Nanobody variants against an HPt domain-containing protein

The target was an HPt domain-containing protein from Eubacteriales.

Target sequence (possibly a single domain of the protein): MTVEQVYKNMDSDYASVKDRLQNDALIEKFLIKFLADESYANIFKNLEAQNLEEAFRAAHTLKGVCQNLGLDRLYKSSYDVTEALRNGKNDVTSEMMEKLESDYDITVSSIRELQ

Starting nanobody, numbered sequentially along the chain: EVQLVESGGGLVQPGGSLRLSCAASRFLKYVARFYWVRQAPGKGLEWVSEIKQFTGTTKYPDSVKGRFTISRDNAKNTLYLQMNSLRPEDTAVYYCAATFGGEPSLSLEGYDYRGQGTLVTVSS

Here is the predicted structure of the unmutated complex.
Amino acid sequence: MTVEQVYKNMDSDYASVKDRLQNDALIEKFLIKFLADESYANIFKNLEAQNLEEAFRAAHTLKGVCQNLGLDRLYKSSYDVTEALRNGKNDVTSEMMEKLESDYDITVSSIRELQ
Amino acid sequence: EVQLVESGGGLVQPGGSLRLSCAASRFLKYVARFYWVRQAPGKGLEWVSEIKQFTGTTKYPDSVKGRFTISRDNAKNTLYLQMNSLRPEDTAVYYCAATFGGEPSLSLEGYDYRGQGTLVTVSS
């Protein structure tokens, strides 16, 4: 599967990412490296541990990685979780968690098609 | 100090059924995925079912698809595995496990929570 098709499967703008990074091989390398990113899991781990500051930082990191890689679908859901955790609050809803999980799963499964 | 405790294992004939249970000591609100994994004698660890906490989506490897069903009862903090049409190759120690994210692990240490296991023997 091509890098362009992977972005289509993630409902994400390949042309924008290609314009920034200019190299499909480089984009592919960063996408595969994303599979080792721990910030998604760290959101849940820190929420379970009632550590809201670290959960916010994990969500903020995931959002930034998604922005840099053009993971537009996961960027939007991680943005919402980041704002719900900003400034020590926990306004995260079950609907937000369901969307984040769905977007993460689509993103990861699409990237795995490159291997 | 979350504890997962499996039960329901035993001896069953080929073609038979068993239902495994996994009781959690408290509700794991933010765990992303629950698993049943198994280890046959002399073999590596193999995942046999996955359920995602927030969407409820389930996934199975081809070796058990159509025969095994994972489910949860959140009110009881319990994970279940219904195993039908059992075969001798299903003989294994079965573990429940949970993770905050990532792929199924090849080792028990790769899961954030895991039980001590329950033995299932399928033999005539």

Every structure and binding effect described here was predicted by computation rather than measured.

1. K52G+F100Y scored about level with the starting design, which remained the template. In CDR2, glycine gave up the lysine's salt bridge to target D105 and most of its contact with target E101. In CDR3, tyrosine lay against target A41, F44, K45 and E48, as phenylalanine had.

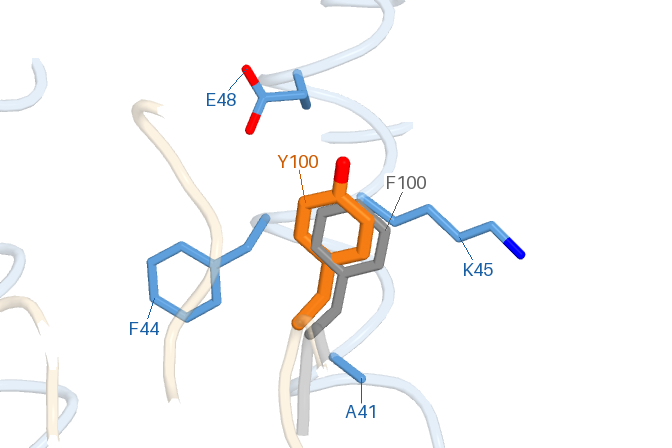
F100Y beside target A41, F44, K45 and E48, with the old side chain in gray, the new one in orange and target residues in blue. In every panel, a dashed line is a polar contact in that particular model; the text follows the consensus of the predictions, so the two can differ.

2. A32E+F100R was predicted to impair binding severely. Binder A32 had only grazed target E101, while binder F100 had covered the patch around target F44, and the variant had no reliable binding pose. An acid near target E101 or a charge on that partly nonpolar patch could each have been responsible.

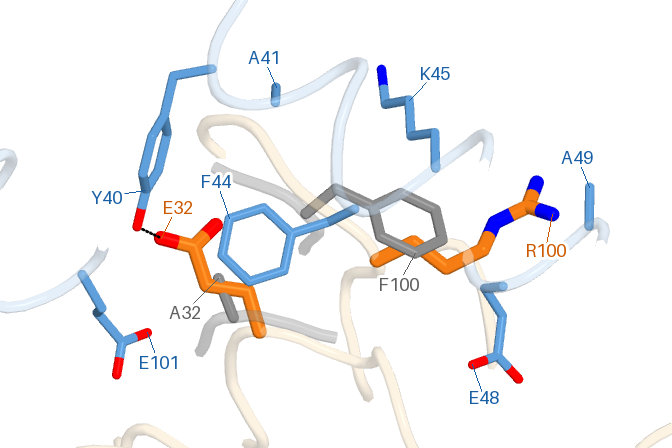
F100R and A32E with nearby target residues, including A41, F44, K45, E48 and E101.

3. T55K scored below the template. Threonine had hydrogen-bonded to target E101 and rested against both it and S102, whereas lysine lay against target E98 instead. Binder F54 also lost its backbone hydrogen bond to target E101, and binder K52 its packing against target D105. A short polar side chain apparently suited this spot better than a long positive one, despite the surrounding acids.

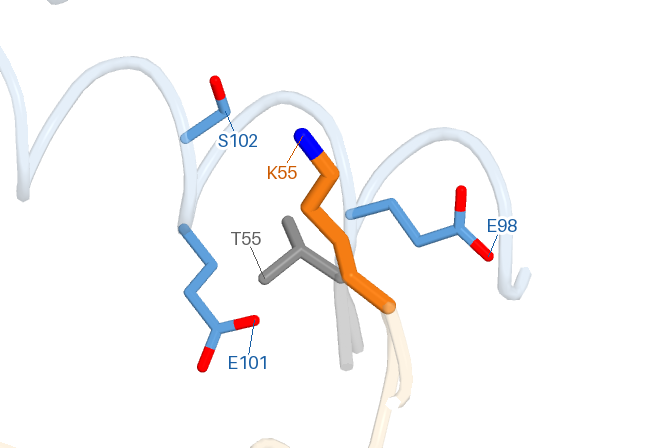
T55K with target E98, E101 and S102.

4. For R33D+F100Q, the predicted effect was strongly negative. The nanobody could no longer be placed on the target with confidence. Aspartate put a like charge where binder R33 had formed a salt bridge with target D105, and glutamine removed the aromatic ring at binder position 100. Either edit could have done the damage.

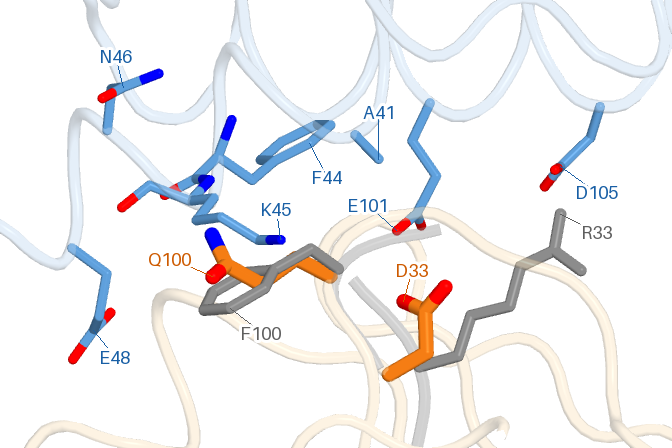
F100Q and R33D, laid onto the earlier design's pose, near target A41, F44, E48, E101 and D105.

5. K52G alone was expected to be a stronger binder and became the template. The salt bridge to target D105 disappeared, binder F54 exchanged contact with target E101 for contact with target S94, and binder T55 lost its backbone hydrogen bond to target E101. These changes did not obviously explain a gain, though removing the long side chain may have let CDR2 settle more comfortably. Comparison with variant 1 suggested that F100Y had cancelled this benefit.

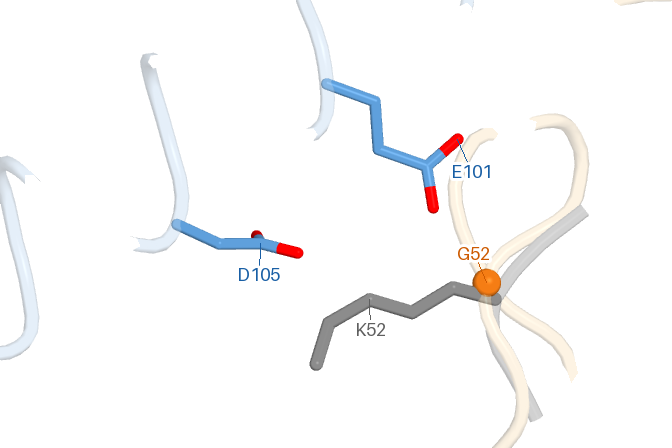
K52G with target E101 and D105.

6. Y30I+F54H scored far below the new template, and its pose was uncertain. Binder Y30 had lain across target F44, L47, E48 and M97, and binder F54 across target F44, S94, M97 and E98. The two rings thus shared a hydrophobic patch, which a smaller isoleucine and a more polar histidine probably covered less well. Their separate costs were not resolved.

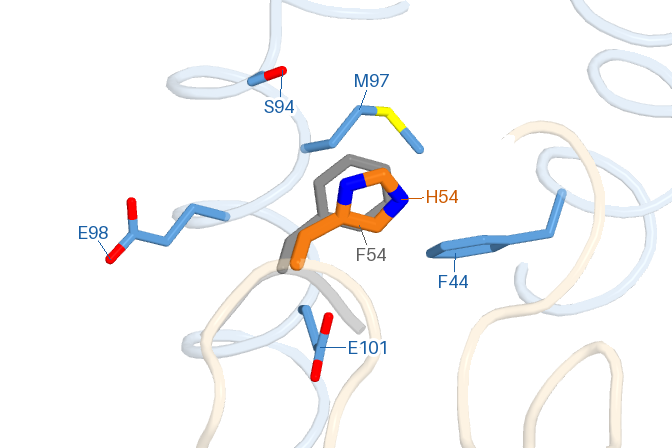
F54H, overlaid on the earlier design's pose, with target F44, S94, M97, E98 and E101.

7. F100L+G101I was expected to be a much weaker binder. No dependable complex emerged. Leucine kept binder position 100 hydrophobic but lacked the flat ring, and isoleucine added a branched side chain where glycine had just brushed target Y40 and A41. Lost aromatic packing, a poorly accommodated isoleucine or both may have unseated CDR3.

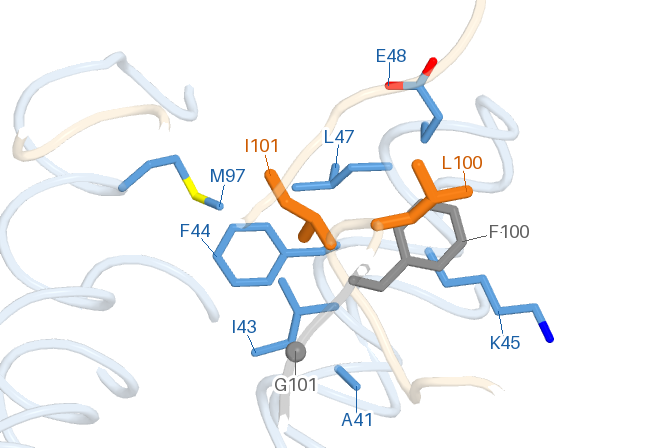
F100L and G101I, placed on the earlier design's pose, near target A41, F44, K45 and E48.

8. Q53Y+G101L had a large negative predicted effect and left the binding mode unresolved. Binder Q53 had made a backbone hydrogen bond with target E101, which a bulky tyrosine might have disturbed. As in variant 7, a hydrophobic residue replaced binder G101, but again the accompanying edit obscured its role.

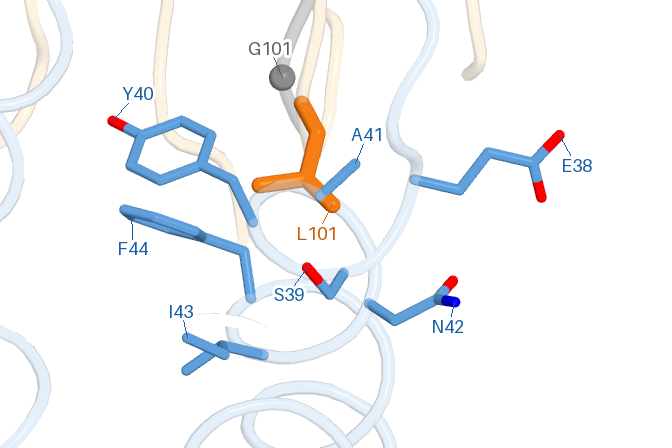
G101L, superimposed on the earlier design's pose, alongside target residues E38 through F44.

9. S105P left predicted binding essentially unchanged, and the template was kept. Neither serine nor proline at this CDR3 position made lasting contact with the target, and the loop seemed to tolerate proline's more restricted backbone.

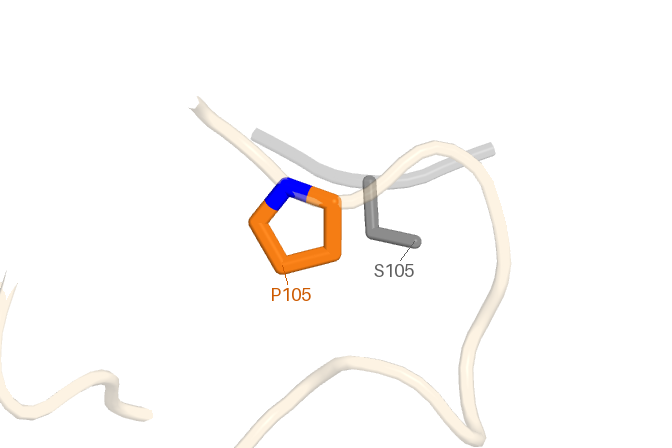
S105P in the binder, with no target residue close enough to be drawn.

10. F100V was predicted to impair binding greatly. Phenylalanine had spanned target A41, F44, K45 and E48, and with valine no convincing pose remained. This single edit showed that the prediction depended heavily on binder position 100. Hydrophobicity alone appeared insufficient, probably because a short, branched side chain could not reach across the helix surface as the ring did.

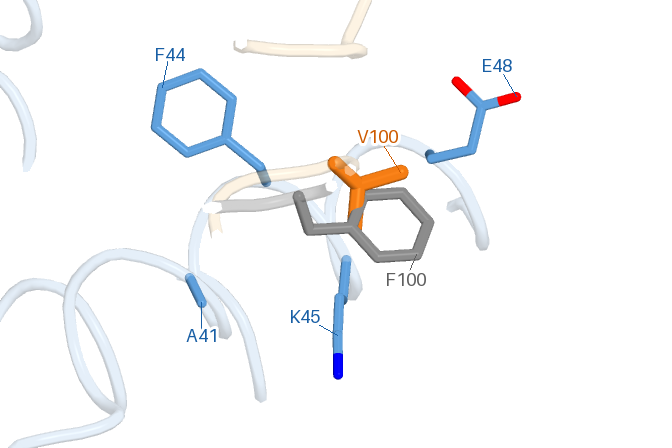
F100V with target A41, F44, K45 and E48.

11. R33H scored on a par with the template and was not carried forward. Histidine replaced the arginine's salt bridge to target D105 with a hydrogen bond to the same residue. A polar partner for that aspartate therefore seemed adequate, even without a full positive charge.

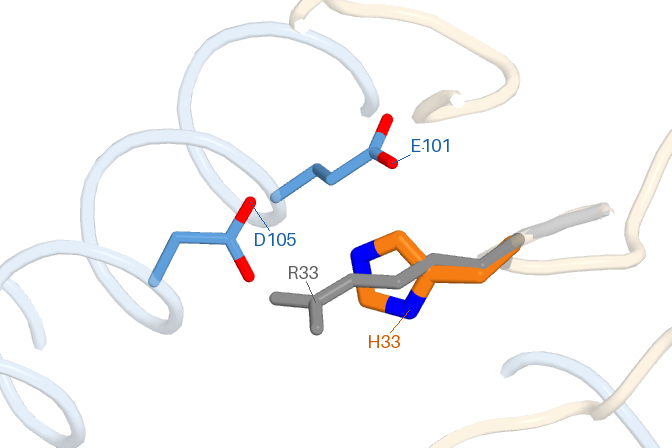
R33H with target E101 and D105.

12. T55Q+G101W scored far below the template, with no trustworthy placement on the target. The longer glutamine may have disrupted the threonine's hydrogen bond to target E101 and its fit against target S102. Tryptophan, meanwhile, brought a large, rigid ring to a position near target Y40 and A41. Neither edit was tested alone.

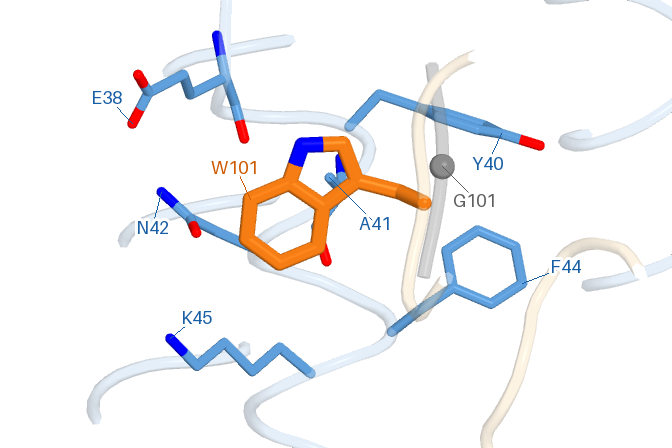
G101W, laid onto the earlier design's pose, near target E38, Y40, A41 and F44.

13. K29H+G101R was predicted to improve binding, and both edits entered the template. Binder H29 kept the backbone hydrogen bond to target E48 that lysine had made. Binder R101 formed a salt bridge with target E38, beyond glycine's reach, and binder R33 gained one with target E101. The new arginine was the likelier contributor, although it was not isolated. Position 101 could evidently hold a large residue, perhaps provided it was flexible and ended in a charge that the target could pair with.

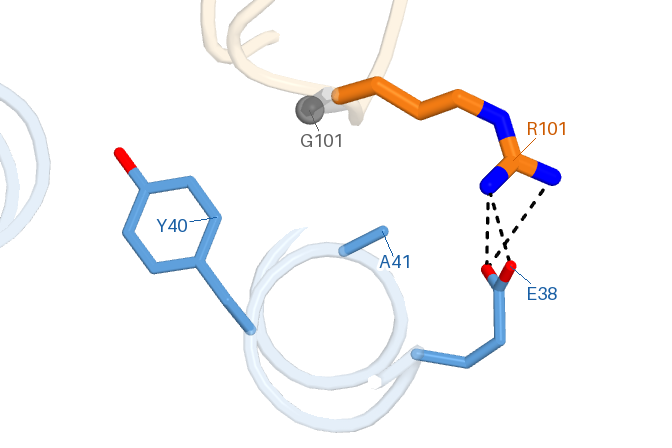
G101R with target E38, Y40 and A41.

14. For T99S+S105P, the predicted effect was positive, and the variant became the template. Neither position contacted the target steadily before or after. Elsewhere, binder E103 gained packing against target V108, while binder R33 lost its recent salt bridge to target E101. An indirect adjustment of CDR3 was a plausible cause. Since S105P had been neutral on an earlier template, the gain may have come from T99S or from the combination.

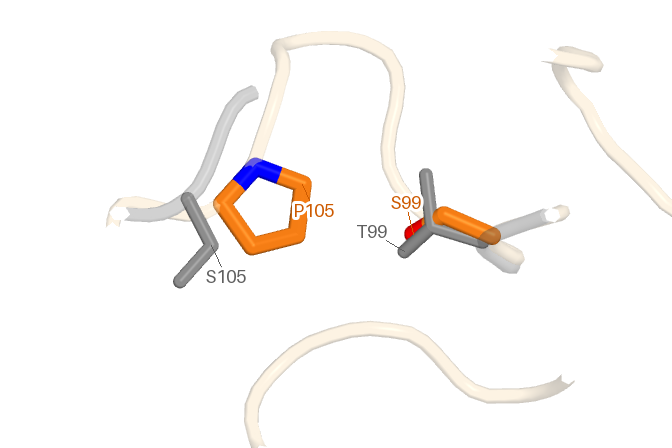
T99S and S105P in the binder, with no target residue near enough to appear.

15. G52S was expected to be a weaker binder than the template. Serine made only glancing contact with target E101 and D105. Binder F54 regained contact with target E101, but binder T55 lost both its hydrogen bond and its packing with that glutamate. Even a small side chain at position 52 seemed to shift CDR2 unfavorably.

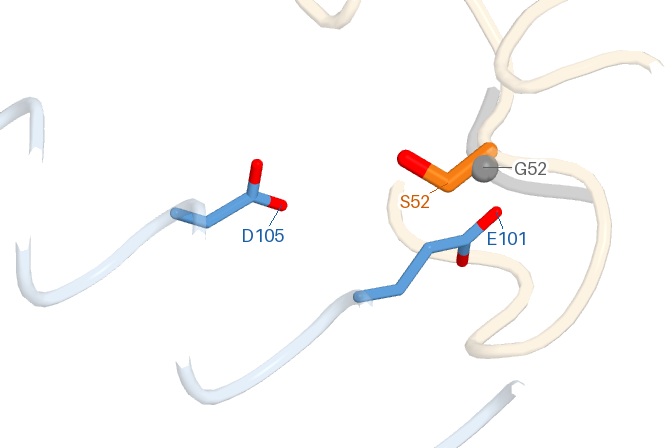
G52S with target E101 and D105.

16. G52K, a return to the starting residue, scored below the template. Lysine restored the salt bridge to target D105, and binder F54 again met target E101. However, binder T55 no longer rested against target E101 and S102, and binder E103 lost its contact with target V108. In agreement with variant 5, the salt bridge appeared not to repay the cost of fitting the lysine in.

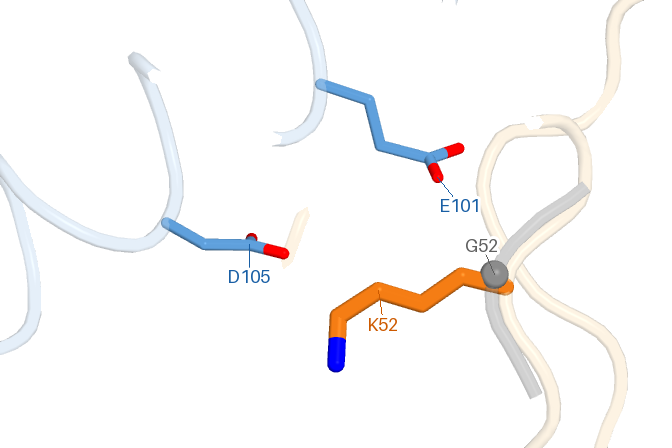
G52K with target E101 and D105.

The best design overall was variant 14, which carried K29H+K52G+T99S+G101R+S105P. It scored far above the starting nanobody, and its interface was predicted with confidence.

Final sequence: EVQLVESGGGLVQPGGSLRLSCAASRFLHYVARFYWVRQAPGKGLEWVSEIGQFTGTTKYPDSVKGRFTISRDNAKNTLYLQMNSLRPEDTAVYYCAASFRGEPPLSLEGYDYRGQGTLVTVSS

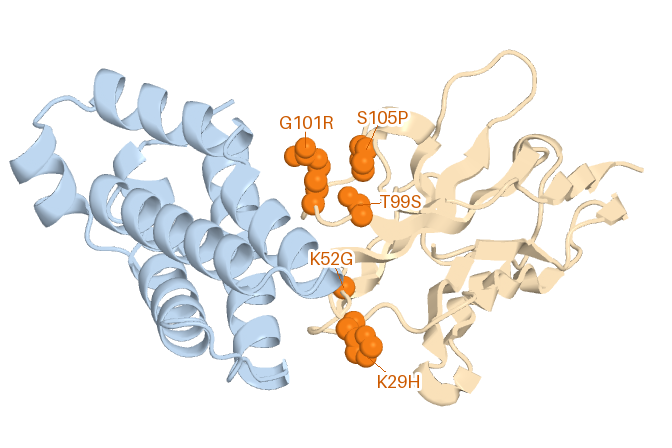
The whole final complex, with the target in pale blue, the binder in pale orange and the side chains that differ from the start as orange spheres.

Against this helical face of the target, the predictions favored an aromatic core, with binder Y30, F54 and F100 gathered around target F44 and extending to A41, L47 and M97. The evidence was clearest for phenylalanine at position 100, where valine was very costly and even tyrosine appeared less suitable. Y30 and F54 were tested only as a pair.

Around that core, the predictions favored polar partners for the target's acids. These were a short hydrogen-bonding threonine at binder position 55 for target E101, arginine or histidine at 33 for target D105, and probably arginine at 101 for target E38. Salt bridges from binder R26 to target E48 and from binder E103 to target R112 were present in both the starting and final designs, but were never edited. Glycine was preferred at binder position 52, and binder S99 with P105 seemed to help indirectly.

The predictions argued against losing the aromatic rings, placing serine or lysine at binder position 52, or placing lysine at 55. Acids at binder positions 32 and 33 and bulky hydrophobic residues at 101 also looked best avoided, though each was seen only alongside another edit.